# Mutating a minibinder against a Bacteroidales Knr4/Smi1-like domain-containing protein

Target sequence: MIEALKNIGFIVTERLERKDLSSDLQNRYSELPADYQEFLQRFQTITNESDNVWFNSIEDFNGESDSGFRWNEFELMGLEALADDKESCDMIRLFWDSHIPILMSVKDGYQYLCIDLSPENYGKIYYGVEPEFEDSAEFVCDSFNHLLEMLSSNEKNDILTNFK

Starting minibinder: MEKTKIVILYNKKTGKIAKVKVEYYGEDPRHRHKFTFNDDGLDDERSEKIFKELVVRLKRIGVL

Modelled complex:
């Protein structure tokens, strides 16, 4: 796994000591897939060479990183923009309540990969891009581990090109 | 050196914004941003929501 990530071009820092997600994060995303939880405990930071593609770390989720780009920045942008439109804000919160953003890209516009936590799609990976991040989420693959395999693959994927 | 390029094409005949292109090139690679919006196929309500979201992005990178 670590060598596969490095071969793609990611800069990887391993986690030395176990770290818990904050209580707020655990309450919002109470049943994360086991493969993703193992990943979060194994690695502290993972970024591409240009530092415009990165996996959200436990530190990012907890608000403890130096990054000015918050783990939920896309949600917060929408809520601020549409603050006077309760229906729109409810829809934005509903989407992000069931979609934890795991891999971020600003390489060519603001883009994300997330894990869908809804019962119907549990563990599936979805892609979104600005504008209207929540309206056009597109299915990518069935699990976080499958996503890692696809990122390591030589096969071209138009979506995943922006996440390396 | 920080650079921001904003191109807005406005159609006086329709009264609508035809294109918005935003490129931000700051020292922080995570705040480099490229966005192109074209008004093809969007209704007025959807265009207004997208524009509000773009204004927030510009505020977050310090342009506004």
């Amino acid at each position: 796994m670590i060598e596969a990530l490095k071969n793609i071009g990611f800069i990887v820092t391993e986690r030395l000591e176990r770290k818990d997600l904050s209580s707020d994060l655990q309450n919002r995303y109470s049943e994360l897939p086991a493969d993703y939880q193992e990943f979060l405990q194994r690695f502290q930071t993972i970024t591409n060479e240009s530092d415009n593609v990165w996996f959200n770390s436990i530190e990012d989720f907890n608000g403890e990183s130096d990054s000015g780009f918050r783990w939920n920045e896309f949600e917060l942008m929408g809520l601020e923009a549409l603050a006077d439109d309760k229906e729109s804000c409810d829809m934005i919160r509903l989407f992000w309540d069931s979609h934890i953003p795991i891999l971020m890209s600003v390489k060519d516009g603001y883009q994300y990969l997330c894990i869908d936590l809804s019962p119907e799609n549990y563990g599936k990976i979805y892609y979104g891009v600005e504008p209207e991040f929540e309206d056009s989420a597109e299915f990518v693959c069935d699990s976080f581990n499958h996503l890692l395999e696809m990122l390591s693959s030589n096969e071209k994927n138009d979506i995943l090109t922006n996440f390396k | 050196m920080e650079k921001t390029k904003i191109v807005i094409l406005y159609n006086k005949k329709t009264g609508k914004i035809a294109k918005v292109k935003v490129e931000y090139y700051g020292e922080d690679p995570r705040h480099r941003h490229k966005f192109t919006f074209n008004d093809d196929g969007l209704d007025d309500e959807r265009s207004e929501k997208i524009f509000k979201e773009l204004v927030v992005r510009l505020k977050r990178i310090g342009v506004l």

Every judgment about binding here comes from computed structures and rankings, not from experiments.

## Trial 1: Glu53Arg

Glu53Arg, in the binder's helix, ranked far higher than the starting design and became the template, the running best on which further mutations were made. Glutamate had touched the target's Ala81 and hydrogen-bonded to its Glu132 backbone. Arginine kept the Ala81 contact, hydrogen-bonded to the backbone of target Pro131 and formed a salt bridge with target Glu134. A long, positive side chain probably suited this acidic loop better than another acid.

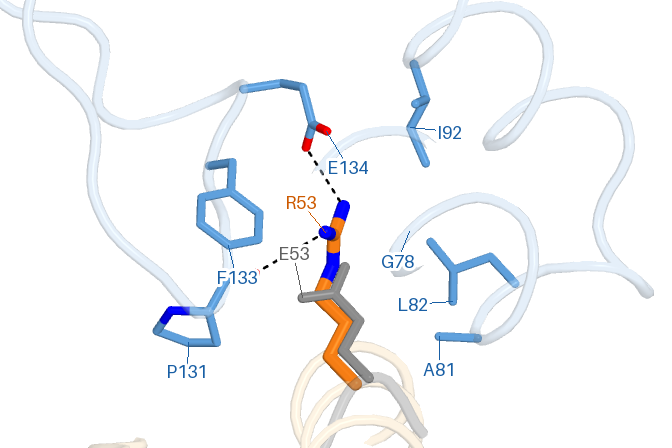
Glu53Arg near target Ala81, Pro131 and Glu134, with the old side chain in gray, the new one in orange and target residues in blue. Each close-up shows one of several predicted models, with close polar atoms joined by dashes; the text goes by what most predictions agree on, which may be fewer bonds.

## Trial 2: Lys34Asn/Arg53Ala/Val56Tyr

Lys34Asn/Arg53Ala/Val56Tyr was predicted to bind far worse than the template, and the variant could not be placed reliably on the target. Lys34, in the binder's third strand, had shared a backbone hydrogen bond with target Gly109, while helical Val56 lay against target Met77, Glu80 and Ala81. Alanine cannot form arginine's salt bridge, and tyrosine may have been too bulky, but these effects could not be separated.

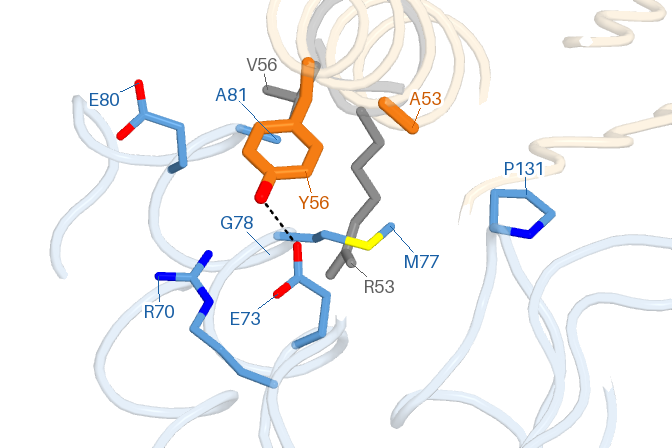
Val56Tyr and Arg53Ala, with target Met77, Glu80, Ala81 and Pro131.

## Trial 3: Phe35Lys/Phe37Arg/Arg46Asn

The predicted effect of Phe35Lys/Phe37Arg/Arg46Asn was strongly negative, and no trustworthy complex emerged. In the template, both third-strand phenylalanines rested on target Glu130, Phe37 also met target Pro131, and helical Arg46 paired with target Glu132. Adding positive charge to the strand apparently did not make up for losing the rings and the salt bridge.

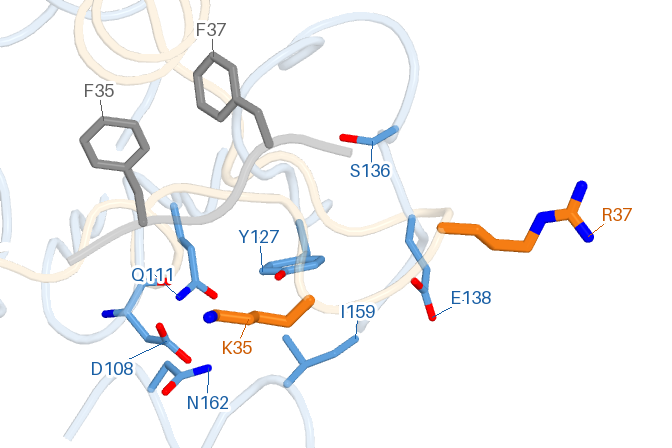
Phe37Arg and Phe35Lys overlaid on the template's pose, with target Asp108, Tyr127 and Glu138.

## Trial 4: Arg30Val/His31Trp/Arg57Ser

Arg30Val/His31Trp/Arg57Ser ranked lower than the template. In a binder loop, Arg30 had touched target Trp54 and formed a salt bridge with target Asp51, while His31 had no lasting partner. Valine and tryptophan both settled against target Phe69 instead. On the helix, the short Ser57 gave up a salt bridge with target Glu130. The new hydrophobic contacts were probably a poor exchange for those charge pairs.

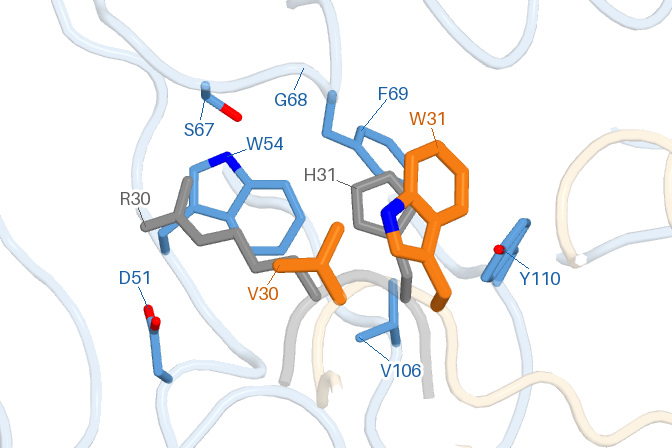
Arg30Val and His31Trp, with target Asp51, Trp54 and Phe69.

## Trial 5: Lys52His

Lys52His was predicted to be tolerated, ranking about level with the template, and was not kept. This helical lysine had touched the target's Ala81 and Leu82 and paired with its Asp84. The shorter, mostly neutral histidine retained only Ala81. Either the salt bridge mattered little, or a new contact between binder Arg53 and target Glu132 offset the loss.

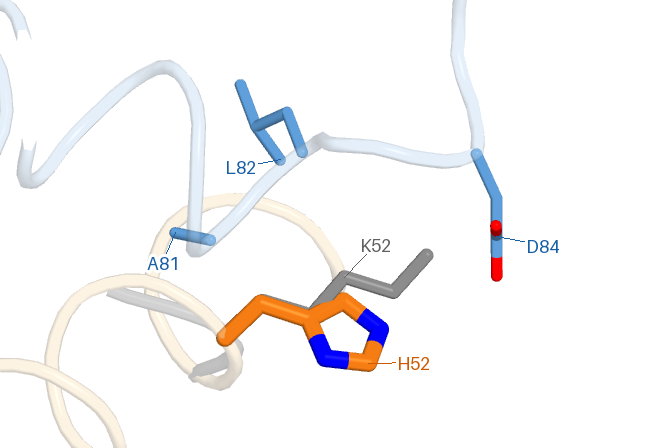
Lys52His, with target Ala81, Leu82 and Asp84.

## Trial 6: His33Asn/Phe37Tyr/Ile50Leu

His33Asn/Phe37Tyr/Ile50Leu was predicted to bind better and became the template. Tyr37 preserved the ring contacts with target Glu130 and Pro131 and added a hydrogen bond to Glu130. Binder Arg57 also gained one, to target Tyr110. On the third strand, Asn33 only grazed the target, as histidine had, while helical Leu50 kept target Pro131 but let go of Glu132. The tyrosine hydroxyl is a plausible contributor, although it was not tested alone.

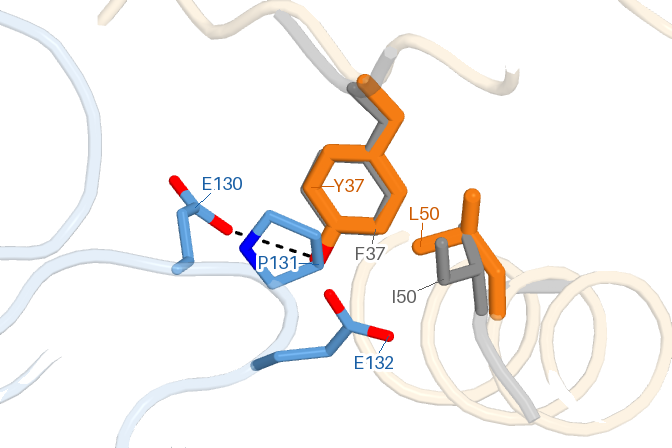
Phe37Tyr and Ile50Leu, with target Glu130, Pro131 and Glu132.

## Trial 7: Arg30Pro/Phe35Leu/Tyr37Gln

Arg30Pro/Phe35Leu/Tyr37Gln ranked far lower, leaving the binder's position uncertain. Arg30 had engaged target Asp51, Trp54 and Ser67, whereas proline has neither its charge nor its reach and constrains the backbone. The other mutations removed the aromatic rings beside target Glu130, so separate parts of the interface may have weakened at once.

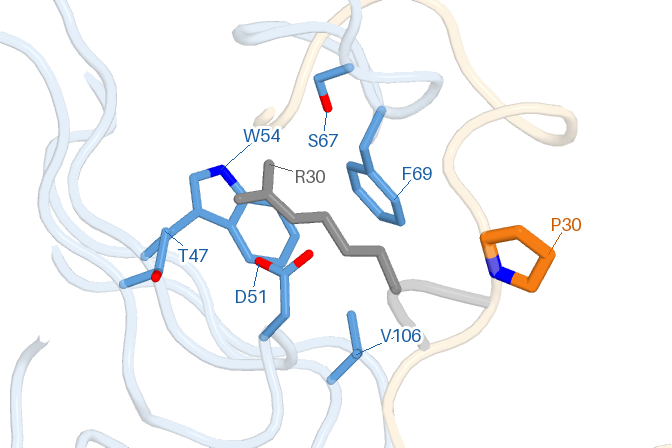
Arg30Pro superimposed on the template's pose, with target Asp51, Trp54 and Ser67.

## Trial 8: His31Gly/Asn33Thr/Leu50Ile

His31Gly/Asn33Thr/Leu50Ile had a negative predicted effect. Thr33 gained hydrogen bonds to the target backbone at Val106 and Gly109, and Ile50 regained target Glu132. However, Gly31 lost histidine's faint contacts, and binder Tyr37 parted from target Glu130. That separation, or a loop loosened by glycine, may have outweighed the new bonds.

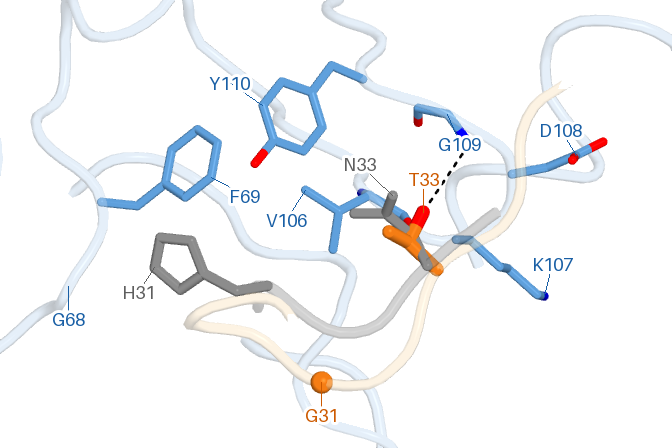
Asn33Thr and His31Gly, with target Phe69, Val106, Gly109 and Tyr110.

## Trial 9: His31Glu

With His31Glu, the ranking was essentially unchanged, and the template stayed. Histidine had only brushed target Gly68, Phe69 and Tyr110, and glutamate found no stable partner, suggesting that this loop position contributed little. Elsewhere, binder Arg60 traded its salt bridge with target Glu80 for contacts that included a hydrogen bond to target Tyr110.

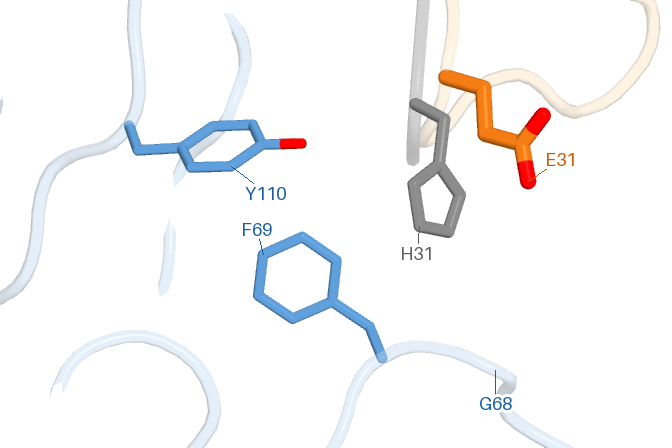
His31Glu, with target Gly68, Phe69 and Tyr110.

## Trial 10: Pro29Trp/Asn33Thr/Arg53Tyr

Pro29Trp/Asn33Thr/Arg53Tyr was predicted to be severely damaging. In the binder loop, Trp29 touched target Asp51 as proline had, while on the strand Thr33 leaned on target Tyr110. Tyr53 spread across the target's Met77, Pro131 and Phe133 and hydrogen-bonded to its Glu130, but the Glu134 salt bridge was gone. Binder Tyr37 also lost its bond to Glu130. Broader packing seemingly could not replace these polar interactions.

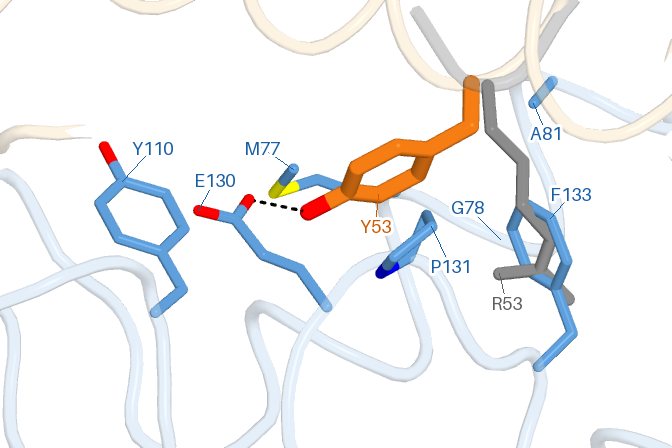
Arg53Tyr, with target Met77, Glu130, Pro131 and Phe133.

## Trial 11: Arg30Lys/Arg46His/Lys59Arg

Arg30Lys/Arg46His/Lys59Arg was predicted to bind worse. Lys30 still touched target Trp54 but lost arginine's links to target Asp51 and Ser67, hinting that charge alone was not enough there. His46 made a hydrogen bond to target Glu132 in place of a salt bridge, and helical Arg59 skimmed target Glu80 just as lysine had. Binder Tyr37 and Arg57 also lost hydrogen bonds to the target.

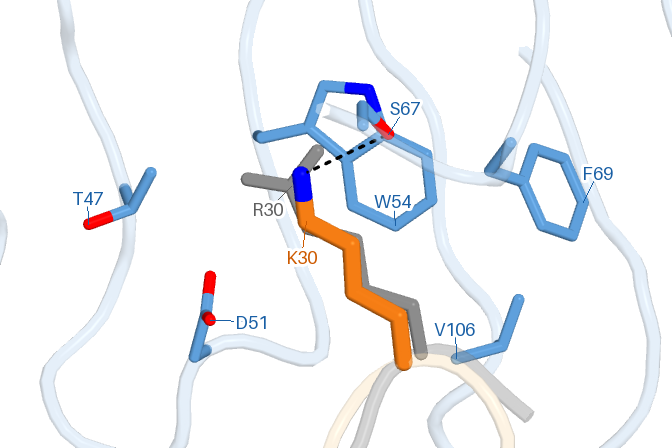
Arg30Lys, with target Asp51, Trp54 and Ser67.

## Trial 12: Arg30Ser/Asn33Leu/Val56Arg

Arg30Ser/Asn33Leu/Val56Arg ranked far below the template and gave no dependable model of the complex. Serine was probably too short to reproduce Arg30's contacts, and arginine may have crowded the spot where Val56 met target Met77, Glu80 and Ala81. Asn33 had made only light contact, leaving leucine's role unclear.

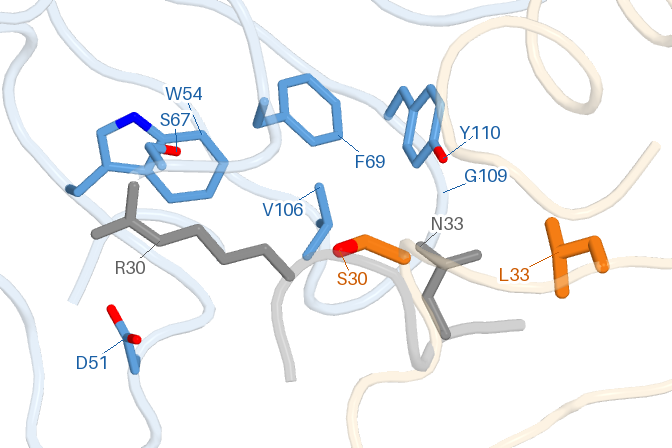
Arg30Ser and Asn33Leu placed on the template's pose, with target Asp51, Trp54, Val106 and Tyr110.

## Trial 13: Ser47Tyr

The predicted effect of Ser47Tyr was large and negative. Neither residue at this helix position made sustained contact with the target, so direct contacts do not explain the result. Binder Tyr37 lost its hold on target Glu130, while Leu50 picked up target Glu132. The much larger side chain may have disturbed how the binder's helix and strands fitted together.

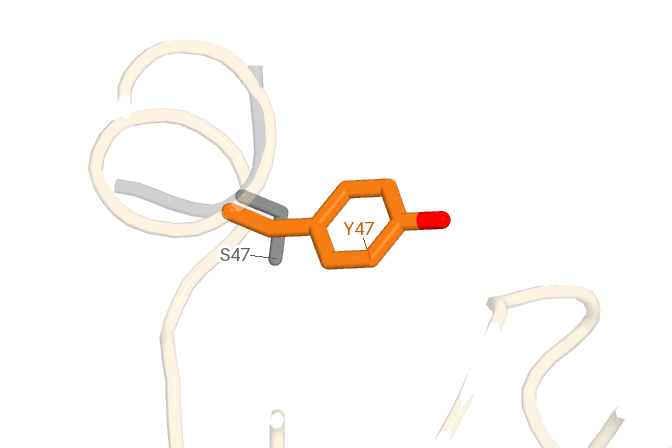
Ser47Tyr, with no target residue near enough to be drawn.

## Trial 14: Tyr37Phe/Leu50Ile/Arg53Tyr

Tyr37Phe/Leu50Ile/Arg53Tyr ranked lower. Phe37 kept its ring contacts but lacked the hydroxyl to bond with target Glu130, and Ile50 still touched target Pro131. Tyr53 again packed broadly and hydrogen-bonded to Glu130, at the expense of arginine's bonds to the target's Glu134 and Pro131 backbone. This fits a preference for arginine at 53, though tyrosine was never introduced there alone.

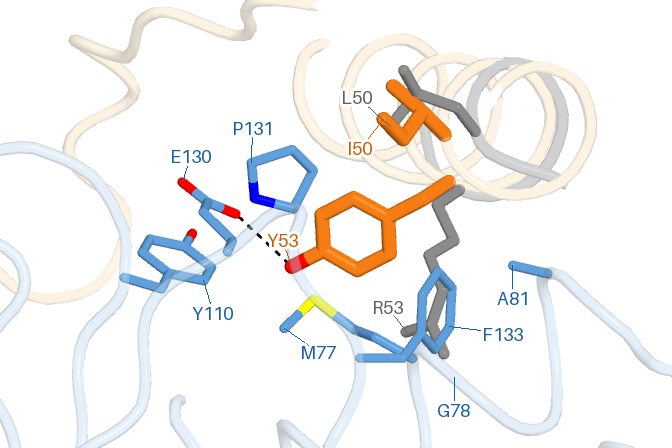
Arg53Tyr and Leu50Ile, with target Met77, Ala81, Glu130 and Pro131.

## Trial 15: Lys12His/Lys13Glu/Tyr24His

Lys12His/Lys13Glu/Tyr24His was predicted to be advantageous and became the template. Positions 12 and 13 lie in a binder loop and 24 in the second strand, and none consistently touched the target before or after. Binder Arg53 gained packing against target Pro131, while binder Lys49 lost a salt bridge with target Asp85. These shifts do not clearly explain the gain.

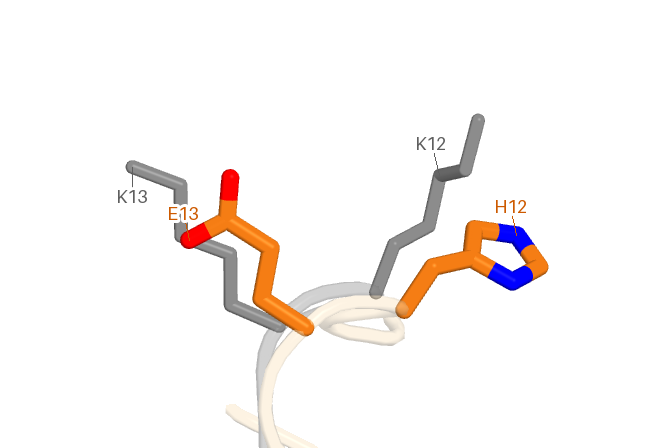
Lys12His and Lys13Glu, with no target residue close enough to show.

## Trial 16: Asn33Glu/Phe35Ile/Arg57Glu

Asn33Glu/Phe35Ile/Arg57Glu was predicted to bind far worse than the new template. Arg57 had formed a salt bridge with target Glu130 and a hydrogen bond with target Tyr110. Both vanished, and the new glutamates sat close to Glu130, probably repelling it. Ile35 scarcely reached that residue, where phenylalanine had rested, and binder Tyr37 lost contact with it.

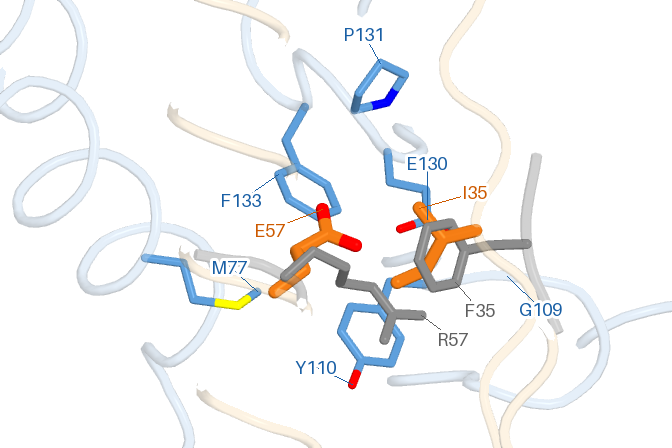
Arg57Glu and Phe35Ile, with target Met77, Tyr110 and Glu130.

## The final design

The best design came from trial 15 and ranked far higher than the start. It carried Glu53Arg, His33Asn/Phe37Tyr/Ile50Leu and Lys12His/Lys13Glu/Tyr24His, and its interface was predicted with confidence.

Final sequence: MEKTKIVILYNHETGKIAKVKVEHYGEDPRHRNKFTYNDDGLDDERSEKLFKRLVVRLKRIGVL

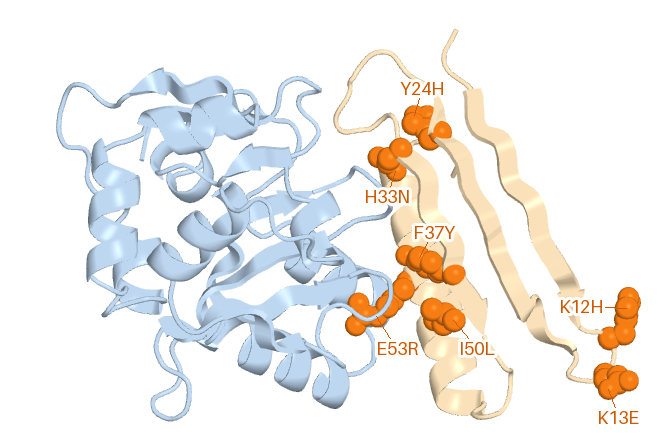
The final complex, with the target in pale blue, the binder in pale orange and side chains that differ from the start as orange spheres.

## What this target wants from a binder

The predictions favor arginines facing the target's acidic loops. The evidence is clearest at binder position 53, where arginine paired with target Glu134 and alone brought a large predicted gain. Binder Arg57, Arg46 and Arg30 paired with target Glu130, Glu132 and Asp51, respectively. Every variant replacing one of them ranked lower, though always alongside other mutations.

Around these charges, the predictions favor aromatic rings at binder positions 35 and 37, with Tyr37 hydrogen-bonding to target Glu130. They also favor keeping Leu50 against target Pro131 and the compact Val56 against the target helix, although this evidence likewise comes from combined mutations. Positions 31 and 52 each tolerated a substitution.

The predictions argue against acids near target Glu130, against exchanging the arginine salt bridges for extra packing, and against a bulky ring at binder position 47, even though that site made no lasting contact with the target.